# Shaping an antibody Fv against glycine cleavage system protein H

The surface this antibody covers is a group of strands, bordered by loops and a short stretch of helix, on glycine cleavage system protein H from Enterococcaceae. It is rich in aspartate and glutamate, with a few hydrophobic side chains among them.

Target sequence: MRKESKQLWLEKKENTITVGLTPELQEELGEVNFADIAELGSIEAEDVLAEVEASKTVIEINAPISGKIVERNDKADEDPSILNAEDEQKNWLVVLEDVAETDWQQLTE

Starting design: VH: QVQLQESGPGLVAPSQSLSITCTVSGFSLTSHNVNWVRQPPGKGLEWLGMISWRGRTAYNSALKSRLSISKDNSKSQVFLKMNSLHTDDTARYYCARSRLSPLAYWGQGTTVTVSS VL: DIVLTQSPASLSASVGETVTITCRASGNVLFFLAWYQQKQGKSPQLLVYYTDNLEDGVPSRFSGSGSGTQYSLKINSLQPDDFGSYYCQHLPVRPKTFGGGTKLEIK

Computed backbone of the complex, before any changes:
């Protein structure tokens, strides 16, 4: 099950939600030079999830939903340009667990 | 409940330094960015700078040589210091927390008058 | 740095009218633009973020639009509470820049 905003794609599989960059945001950013992704652990909606520095701008990405970060895309620390990829196995930021179903349903708006 | 509150000196003489404290509640400074904005009487808003969740700072380029922003995460406080004050620095000073980059939560502001 | 030019600088209108305030950027700001309302003696309040997203609690008679270098805030059916100053803002994490403001006064 999948949801998208102008900034983020979210994909739900069983009890996990993967969050990554949309093609629209990738184009507006340009070439990503640095990414600072939140560490593993609890995150609340609106907490900073990542800051991304790119050739055209610097953006703050906030968590769209509360949960627990159980994986982060560590390859982006060494090679930030992976976040420019079209492949969602590369351009993801985090994997969340413990996301409330009511919160997920509200994201459909 | 997200709240920010500024506390400053009120009246300061020219050439002296200004120090303002922003005390926050309802969120952690390790998870959010805080910005400083000022507004001279009868005039528009001017961004002064910010301190990130990780402690990185950035400043308005026209004021950078006189500004310093720091924070104490454990006390939930953000500090603005401005050196070499001029009467043109008279303004209401705000701290504000961003959300998705716009400034979604504002303090009530504190007025600083620079006068001899 | 991006320079934002708001127009008009001031505007008089009656309750019930529809008004549009514009913000022109010196370069492409993409969708990274917000609008704030400031009532006399109060702190600014976020109205619209990322061009056209309404902040929670803001009445639906407010709407934002635009692309590239040209952006607008539209207020339908003005209410007495809508009078005050309006600011646009370019939204990278740093630097942030504000437009010069538009004062909306009751006619």
């Amino acid at each position: 099950m999948r949801k998208e905003s102008k900034q983020l794609w979210l994909e739900k599989k069983e009890n996990t939600i993967t969050v990554g960059l949309t093609p629209e945001l990738q184009e507006e950013l340009g070439e990503v030079n640095f990414a600072d992704i939140a560490e593993l652990g609890s995150i609340e909606a609106e907490d900073v999830l990542a800051e991304v520095e790119a050739s055209k701008t610097v953006i703050e990405i906030n968590a769209p939903i509360s949960g627990k970060i159980v994986e982060r895309n560590d390859k982006a620390d060494e090679d930030p340009s992976i976040l420019n990829a079209e492949d969602e196995q590369k351009n993801w930021l985090v994997v969340l667990e413990d996301v409330a179903e009511t919160d997920w349903q509200q994201l459909t708006e | 409940q997200v709240q920010l509150q500024e506390s400053g000196p009120g009246l300061v003489a020219p050439s002296q330094s200004l120090s303002i404290t922003c005390t926050v509640s309802g969120f952690s400074l390790t998870s959010h960015n805080v910005n400083w904005v000022r507004q001279p009487p009868g005039k528009g808003l001017e961004w002064l700078g910010m301190i990130s969740w990780r402690g990185r700072t950035a400043y308005n380029s026209a004021l950078k040589s006189r500004l310093s922003i720091s924070k104490d995460n454990s006390k939930s406080q953000v500090f603005l210091k401005m050196n070499s004050l001029h009467t043109d620095d008279t303004a209401r000073y705000y701290c504000a927390r961003s959300r998705l980059s716009p400034l979604a939560y504002w303090g009530q502001g504190t007025t600083v008058t620079v006068s001899s | 740095d991006i320079v934002l030019t708001q127009s008009p600088a001031s505007l008089s209108a009656s309750v019930g009218e529809t008004v549009t305030i514009t913000c022109r950027a010196s370069g492409n700001v993409l969708f990274f633009l917000a609008w704030y309302q400031q009532k006399q003696g109060k702190s600014p309040q976020l109205l619209v973020y990322y061009t056209d997203n309404l902040e929670d609690g803001v009445p639906s008679r407010f709407s934002g639009s635009g692309s590239g270098t040209q952006y607008s805030l539209k207020i339908n059916s003005l209410q007495p509470d809508d009078f005050g100053s309006y600011y646009c803002q370019h939204l990278p994490v740093r630097p942030k820049t504000f437009g010069g403001g538009t004062k909306l006064e009751i006619k």

All structures here are computed, and each reported effect rests on a model's assessment of the predicted interface, with nothing measured. Binder residues carry the label VH or VL, and unlabelled residues belong to the target. Numbering is sequential along each chain. Each step mutates the best design so far, called the reference, and is compared with it.

## Step 1: VH Arg99→Thr

With VH Arg99→Thr, the design is less likely to bind, by the model. In CDR-H3, the arginine lies against Glu46 on a target loop and forms a salt bridge with it. Threonine still touches Glu46 but is short and neutral, so the missing charge pair is the probable cost. The starting design remains the reference.

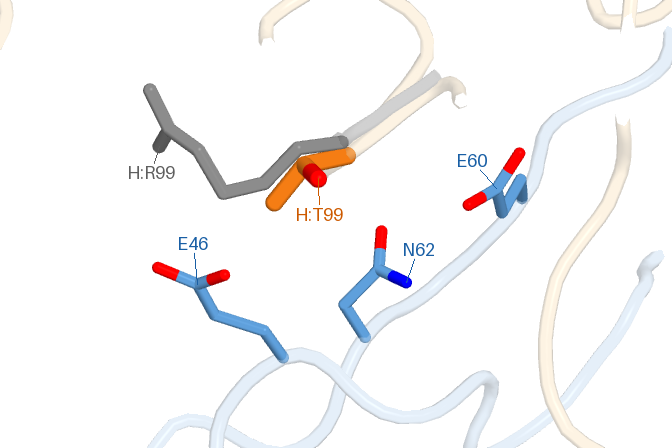
VH Arg99→Thr near Glu46, Glu60 and Asn62, with the old side chain in gray, the new one in orange and target residues in blue. In every panel, a dashed line is a polar contact in that particular model; only those that persist from model to model count as bonds in the text.

## Step 2: VH Arg54→Tyr

VH Arg54→Tyr makes predicted binding far less likely. This CDR-H2 arginine rests on Asp36 and forms salt bridges with both Asp36 and Glu39. With tyrosine, the model cannot place the antibody reliably. A neutral ring is presumably a poor substitute for a flexible cation beside two carboxylates, and the mutation is dropped.

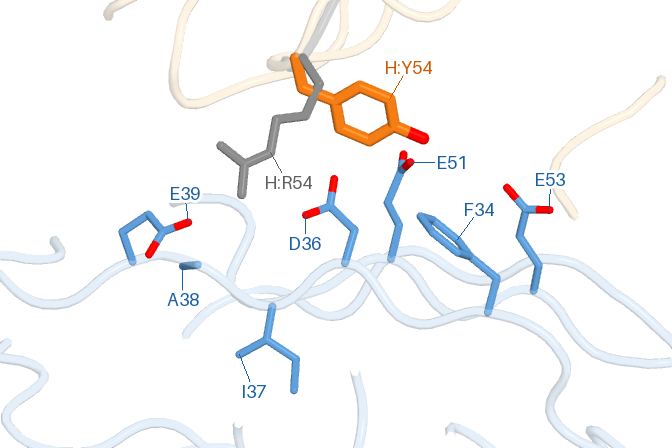
VH Arg54→Tyr, laid onto the reference pose, with target residues including Phe34, Asp36 and Glu39.

## Step 3: VH Arg54→Leu / VL Arg94→Asn

The pair VH Arg54→Leu / VL Arg94→Asn is far less likely to bind, by the model, and is not kept. Besides the bridges to Asp36 and Glu39, it removes those that VL Arg94 in CDR-L3 makes with Glu51 and Glu53. No dependable complex emerges. Losing two positive charges against an acidic surface is a plausible cause, though their shares cannot be separated.

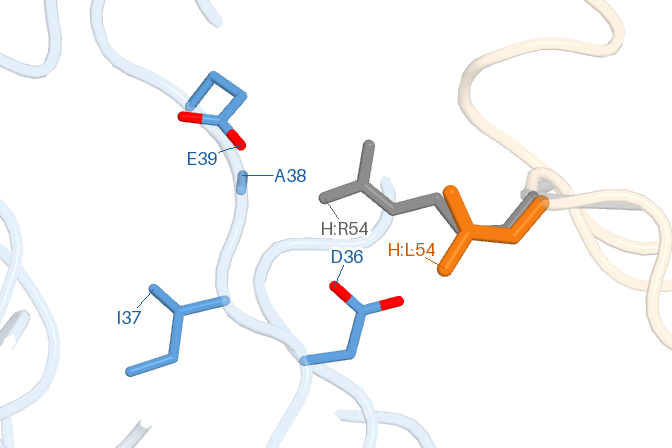
VH Arg54→Leu, superimposed on the reference pose, beside Asp36, Ile37, Ala38 and Glu39.

## Step 4: VH Leu100→Ile

The model rates VH Leu100→Ile less likely to bind, so leucine stays. Both isomers sit against Asn62 from CDR-H3, and both keep a backbone hydrogen bond to it. The contacts therefore do not explain the difference. Isoleucine branches closer to the backbone, which might suit this loop less well.

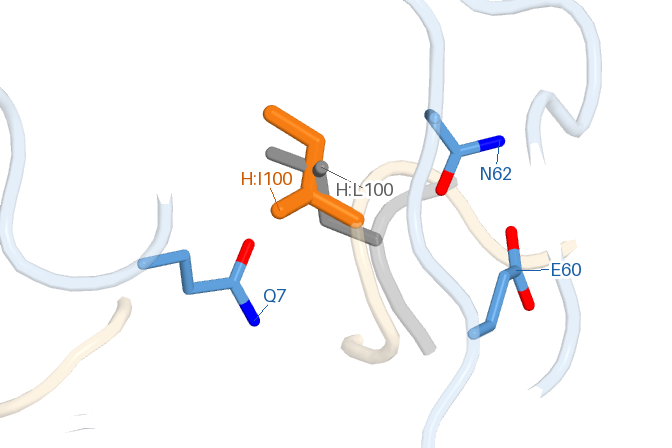
VH Leu100→Ile with Gln7, Glu60 and Asn62.

## Step 5: VH Arg54→Glu / VH Arg99→Gln

After VH Arg54→Glu / VH Arg99→Gln, binding is far less likely in the prediction. The first mutation replaces the partner of Asp36 and Glu39 with a like charge, and the second removes the charge that pairs with Glu46. The antibody's position becomes uncertain, and the pair is discarded. Both arginines have already proved costly to replace singly, so both mutations may contribute.

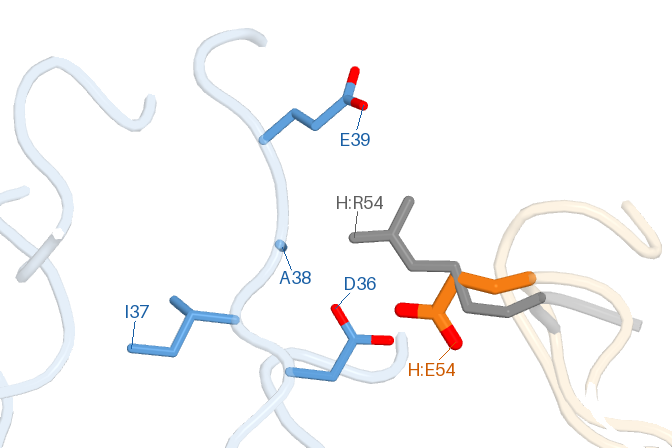
VH Arg54→Glu with the target segment from Asp36 to Glu39.

## Step 6: VL Tyr50→Lys

VL Tyr50→Lys leaves the design far less likely to bind, according to the model. The CDR-L2 tyrosine hydrogen-bonds to Gln7, whereas the lysine variant has no trustworthy placement. Although the target is acidic overall, this corner holds Lys6, which may repel an added positive charge. The reference is unchanged.

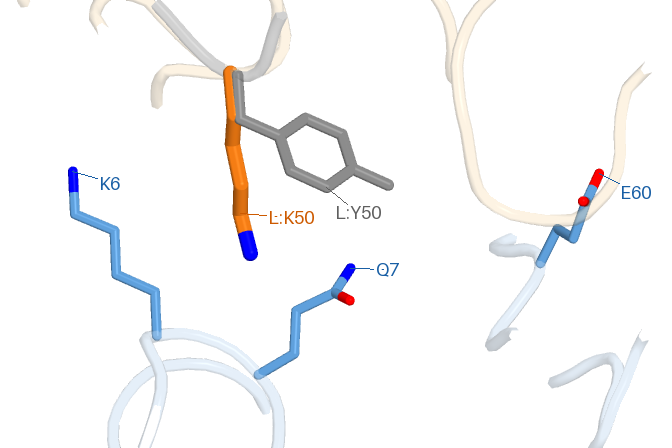
VL Tyr50→Lys, overlaid on the reference pose, near Lys6, Gln7 and Glu60.

## Step 7: VH Trp53→Ala / VL Phe31→Asp

Together, VH Trp53→Ala / VL Phe31→Asp make the design far less likely to bind, by the model. The CDR-H2 tryptophan covers Asp36, Ala38 and Val48, while the CDR-L1 phenylalanine only grazes Glu28. Alanine gives up a broad packing surface, and aspartate brings negative charge toward a glutamate. Either could explain why the model no longer settles on a complex, and neither is kept.

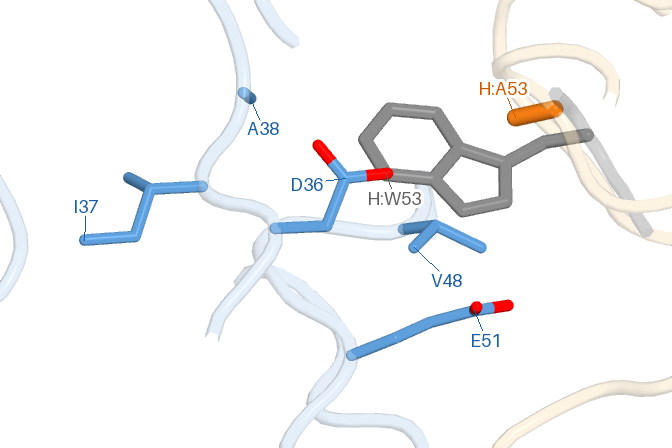
VH Trp53→Ala among Asp36, Ile37, Ala38, Val48 and Glu51.

## Step 8: VL Thr51→Ala

With VL Thr51→Ala, the Fv is more likely to bind, by the model. Neither residue makes a consistent contact with the target, so the contacts offer no explanation. The position lies in CDR-L2 between VL Tyr50 and VL Asp52, which meet Gln7 and Lys6, and a smaller side chain could affect how the loop presents them. This variant becomes the reference.

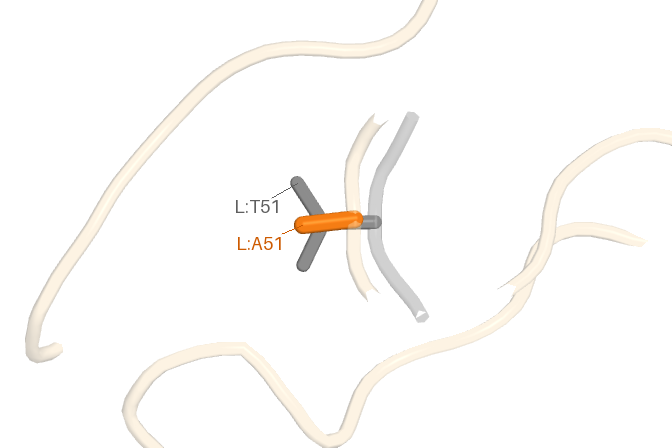
VL Thr51→Ala, with no target residue close enough to be drawn.

## Step 9: VH Arg97→Tyr

Predicted binding becomes less likely with VH Arg97→Tyr. The arginine, at the base of CDR-H3, forms a salt bridge with Glu46, which tyrosine merely brushes. The hydrogen bond from VH Tyr105 to the same glutamate also disappears. Glu46 seems to anchor a small network that depends on this arginine, which is retained.

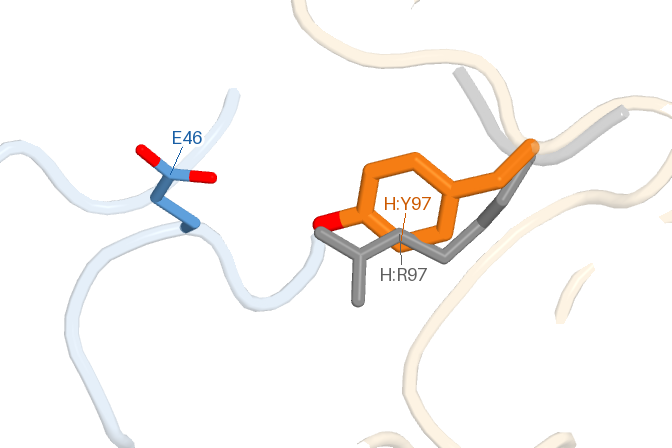
VH Arg97→Tyr beside Glu46.

## Step 10: VL Leu30→Gly / VL Val93→Ile

The model finds VL Leu30→Gly / VL Val93→Ile far less likely to bind. In the reference, the CDR-L1 leucine leans on Glu28. The CDR-L3 valine fits against Val58, Ile59 and Glu60, with a backbone-to-backbone hydrogen bond to Val58. The variant cannot be positioned with confidence and is set aside. Lost packing from glycine or crowding from isoleucine could be responsible.

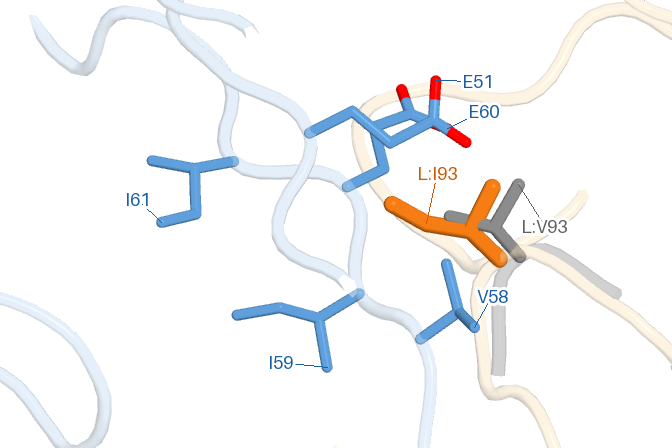
VL Val93→Ile, laid onto the reference pose, with Glu51 and the stretch from Val58 to Ile61.

## Step 11: VH Ser98→Tyr / VL Phe32→Tyr

Combining VH Ser98→Tyr / VL Phe32→Tyr gives a design far less likely to bind, by the model. The CDR-H3 serine hydrogen-bonds to Glu60, and the CDR-L1 phenylalanine rests on Ile59. One mutation adds considerable bulk, and the other adds a hydroxyl to a hydrophobic contact. No reliable arrangement results, and this pair alone cannot show which change matters. The reference stands.

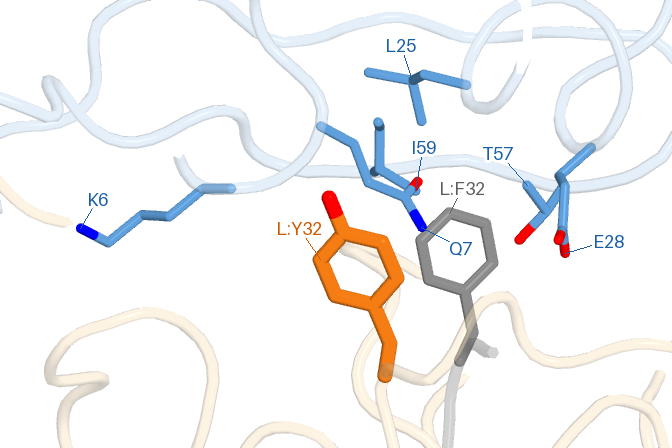
VL Phe32→Tyr with target residues including Leu25, Glu28, Thr57 and Ile59.

## Step 12: VH Ser98→Tyr

On its own, VH Ser98→Tyr is also far less likely to bind in the model, again with no clear placement. Tyrosine has a hydroxyl too, but carries it at the far end of a ring that probably does not fit where serine meets Glu60. This mutation suffices to account for the previous outcome, leaving the effect of VL Phe32→Tyr unknown. Serine stays.

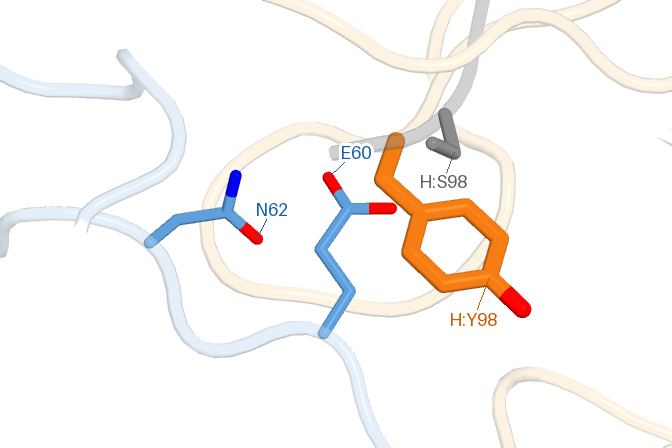
VH Ser98→Tyr next to Glu60 and Asn62.

## Step 13: VL Tyr50→Glu

VL Tyr50→Glu is more likely to bind, by the model, and becomes the reference. Tyrosine touches Gln7 and hydrogen-bonds to it. Glutamate keeps a hydrogen bond to Gln7, lies against Lys6 and adds a backbone hydrogen bond with that lysine. Taken with step 6, this suggests that the local positive charge favors an acidic neighbor, although no salt bridge from the glutamate appears.

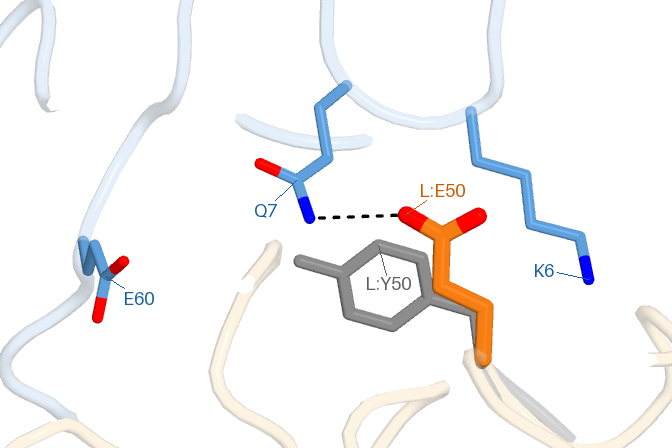
VL Tyr50→Glu with Lys6, Gln7 and Glu60.

## Step 14: VH Ser31→Arg / VL Pro92→Ala

The model judges VH Ser31→Arg / VL Pro92→Ala more likely to bind, and both are carried forward. In CDR-H1, arginine preserves the serine's packing on Asp47 and its backbone hydrogen bond with Val48. It adds a salt bridge to Asp47 and a hydrogen bond to the backbone of Ser42. Nearby, VH His32 shifts its packing from Asp47 to Glu46 and loses a hydrogen bond to the Glu46 backbone.

In CDR-L3, proline only skims Thr57 and Val58, whereas alanine makes a backbone-to-backbone hydrogen bond with Val58. Unlike proline, alanine has a backbone NH and more conformational freedom. Both mutations gain contacts, so neither can take sole credit.

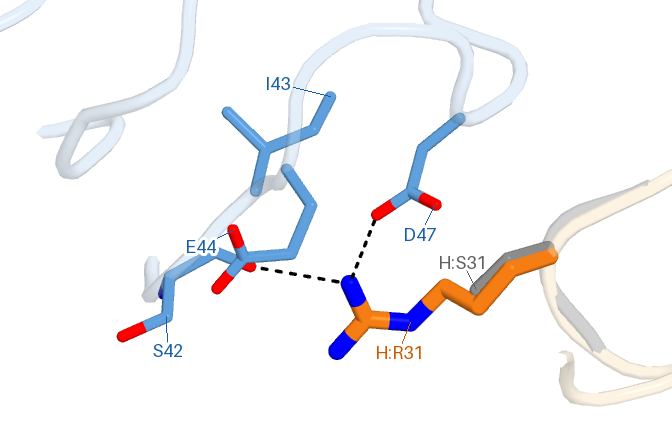
VH Ser31→Arg alongside Ser42, Ile43, Glu44 and Asp47.

## Step 15: VH Arg99→Thr

Applied to the current reference, VH Arg99→Thr is again less likely to bind, by the model. Threonine stays against Glu46 without the salt bridge. Elsewhere, VL Lys96 gains a salt bridge to Glu60, while VH Trp53 loses a hydrogen bond to Glu51. The same outcome in two backgrounds supports a preference for positive charge here, and arginine remains.

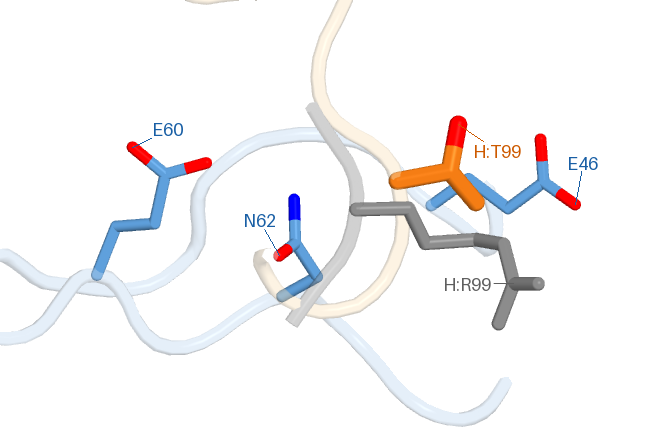
VH Arg99→Thr with Glu46, Glu60 and Asn62.

## Step 16: VL Phe31→Ser / VL Phe32→Trp

With VL Phe31→Ser / VL Phe32→Trp, predicted binding is far less likely. In the current reference, VL Phe31 sits against Lys6, Gln7 and Glu24, but serine holds no lasting contact. VL Phe32 covers Leu25, Thr57 and Ile59, of which tryptophan retains only Ile59.

The changes reach VH as well. VH Asn33 and VH Trp53 lose hydrogen bonds to Glu51, VH His32 leaves Glu46, and VH Arg54 approaches the like charge of the target's Arg72. VH Arg56 does gain a salt bridge to Glu53. The two phenylalanines may help seat the whole Fv, and both are retained.

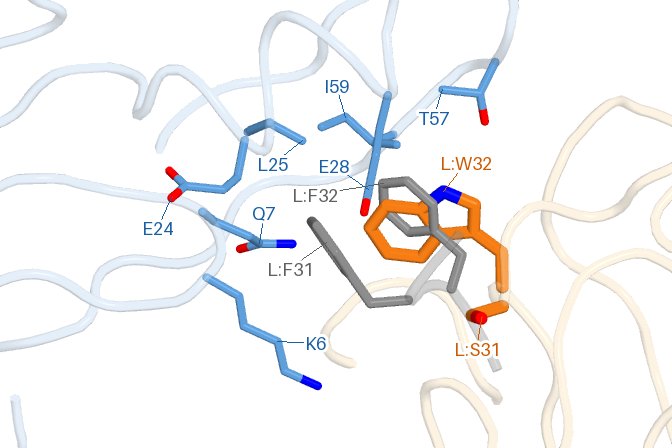
VL Phe31→Ser / VL Phe32→Trp amid Lys6, Gln7, Glu24, Leu25, Glu28, Thr57 and Ile59.

## Step 17: VL Phe31→Leu / VL Asp52→Ala

The variant VL Phe31→Leu / VL Asp52→Ala is far less likely to bind, by the model, and is dropped. Leucine gives up the ring's contacts with Lys6, Gln7 and Glu24 and just reaches Glu28. Alanine loses the aspartate's salt bridge to Lys6. VL Glu50 also stops packing on Lys6, and VH Arg54 again nears the target's Arg72. The pair appears to loosen the hold on Lys6 from several sides.

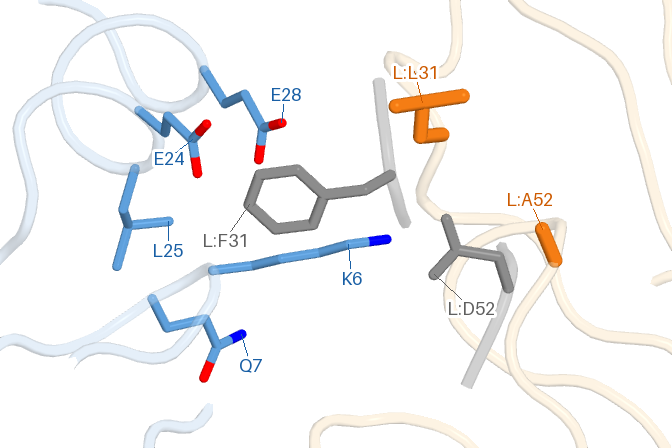
VL Phe31→Leu / VL Asp52→Ala with Lys6, Gln7, Glu24, Leu25 and Glu28.

## Step 18: VL Leu30→Gly / VL Leu91→Val

By the model, VL Leu30→Gly / VL Leu91→Val is more likely to bind, and it becomes the reference. Glycine has little contact with Glu28, where leucine had packed. At VL position 91 in CDR-L3, both residues only graze Val58. The gains are next door: VL Phe31 now meets Leu25, and VL Phe32 meets Glu28. Trimming these side chains may let the rings settle against the helix.

VL Leu30→Gly also appears in step 10, so suspicion for that outcome shifts toward VL Val93→Ile, although the backgrounds differ and neither mutation is tested alone.

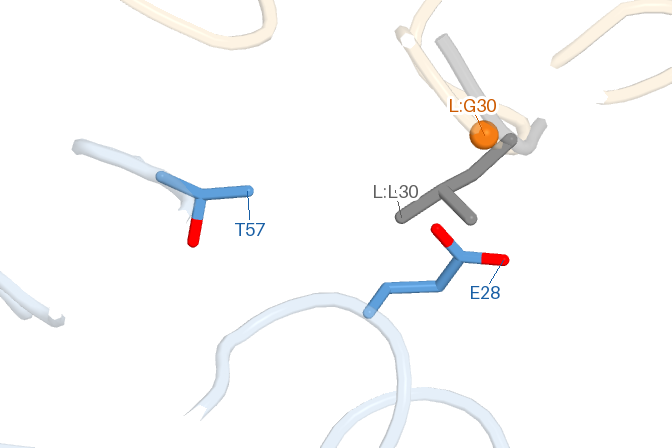
VL Leu30→Gly near Glu28 and Thr57.

## The final design

The best design overall is the one from step 18. It carries VH Ser31→Arg and VL Leu30→Gly / Tyr50→Glu / Thr51→Ala / Leu91→Val / Pro92→Ala. The model predicts its interface with confidence and rates it far more likely to bind than the starting design.

Final design: VH: QVQLQESGPGLVAPSQSLSITCTVSGFSLTRHNVNWVRQPPGKGLEWLGMISWRGRTAYNSALKSRLSISKDNSKSQVFLKMNSLHTDDTARYYCARSRLSPLAYWGQGTTVTVSS VL: DIVLTQSPASLSASVGETVTITCRASGNVGFFLAWYQQKQGKSPQLLVYEADNLEDGVPSRFSGSGSGTQYSLKINSLQPDDFGSYYCQHVAVRPKTFGGGTKLEIK

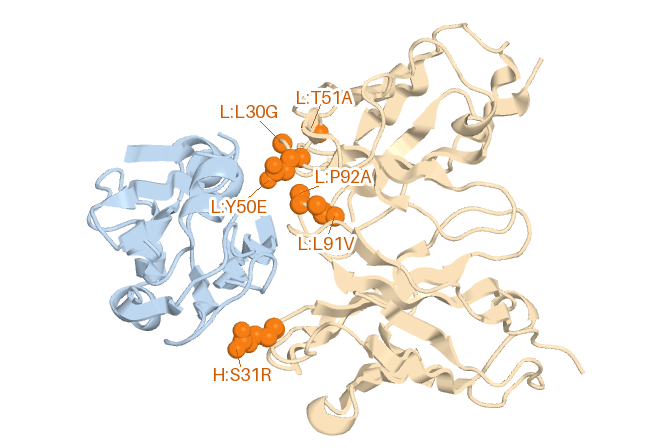
The whole final complex, with the target in pale blue, the binder in pale orange and side chains that differ from the start as orange spheres.

## What this target wants from a binder

The predictions favor positive charge on VH, facing the acidic strands and loops. VH Arg54 pairs with Asp36 and Glu39, VH Arg97 with Glu46, and VH Arg31 with Asp47. Arginine is also preferred to threonine at VH position 99, although in the final complex it packs on Glu46 without a salt bridge. Around Lys6 and Gln7, the preference reverses to acidic side chains, VL Glu50 and VL Asp52.

Aromatic rings supply much of the modelled packing: VH Trp53 on Ala38, Val48 and Glu51, VL Phe31 on the helix and Lys6, and VL Phe32 on Glu28, Thr57 and Ile59. The evidence for these rings comes from paired mutations. Along the strand from Val58 to Asn62, the predictions favor a small hydrogen-bonding side chain at VH Ser98 and backbone hydrogen bonds from VL Ala92 and VH Leu100.

The computed results argue against removing the VH arginines, placing lysine near Lys6, adding bulk at VH position 98, or swapping VH Leu100 for isoleucine. They also discourage the tested pairs that replace an aromatic ring or VL Val93. Smaller residues are favored at VL position 51 and, as a pair, at VL positions 30 and 91, where they may help their neighbors fit.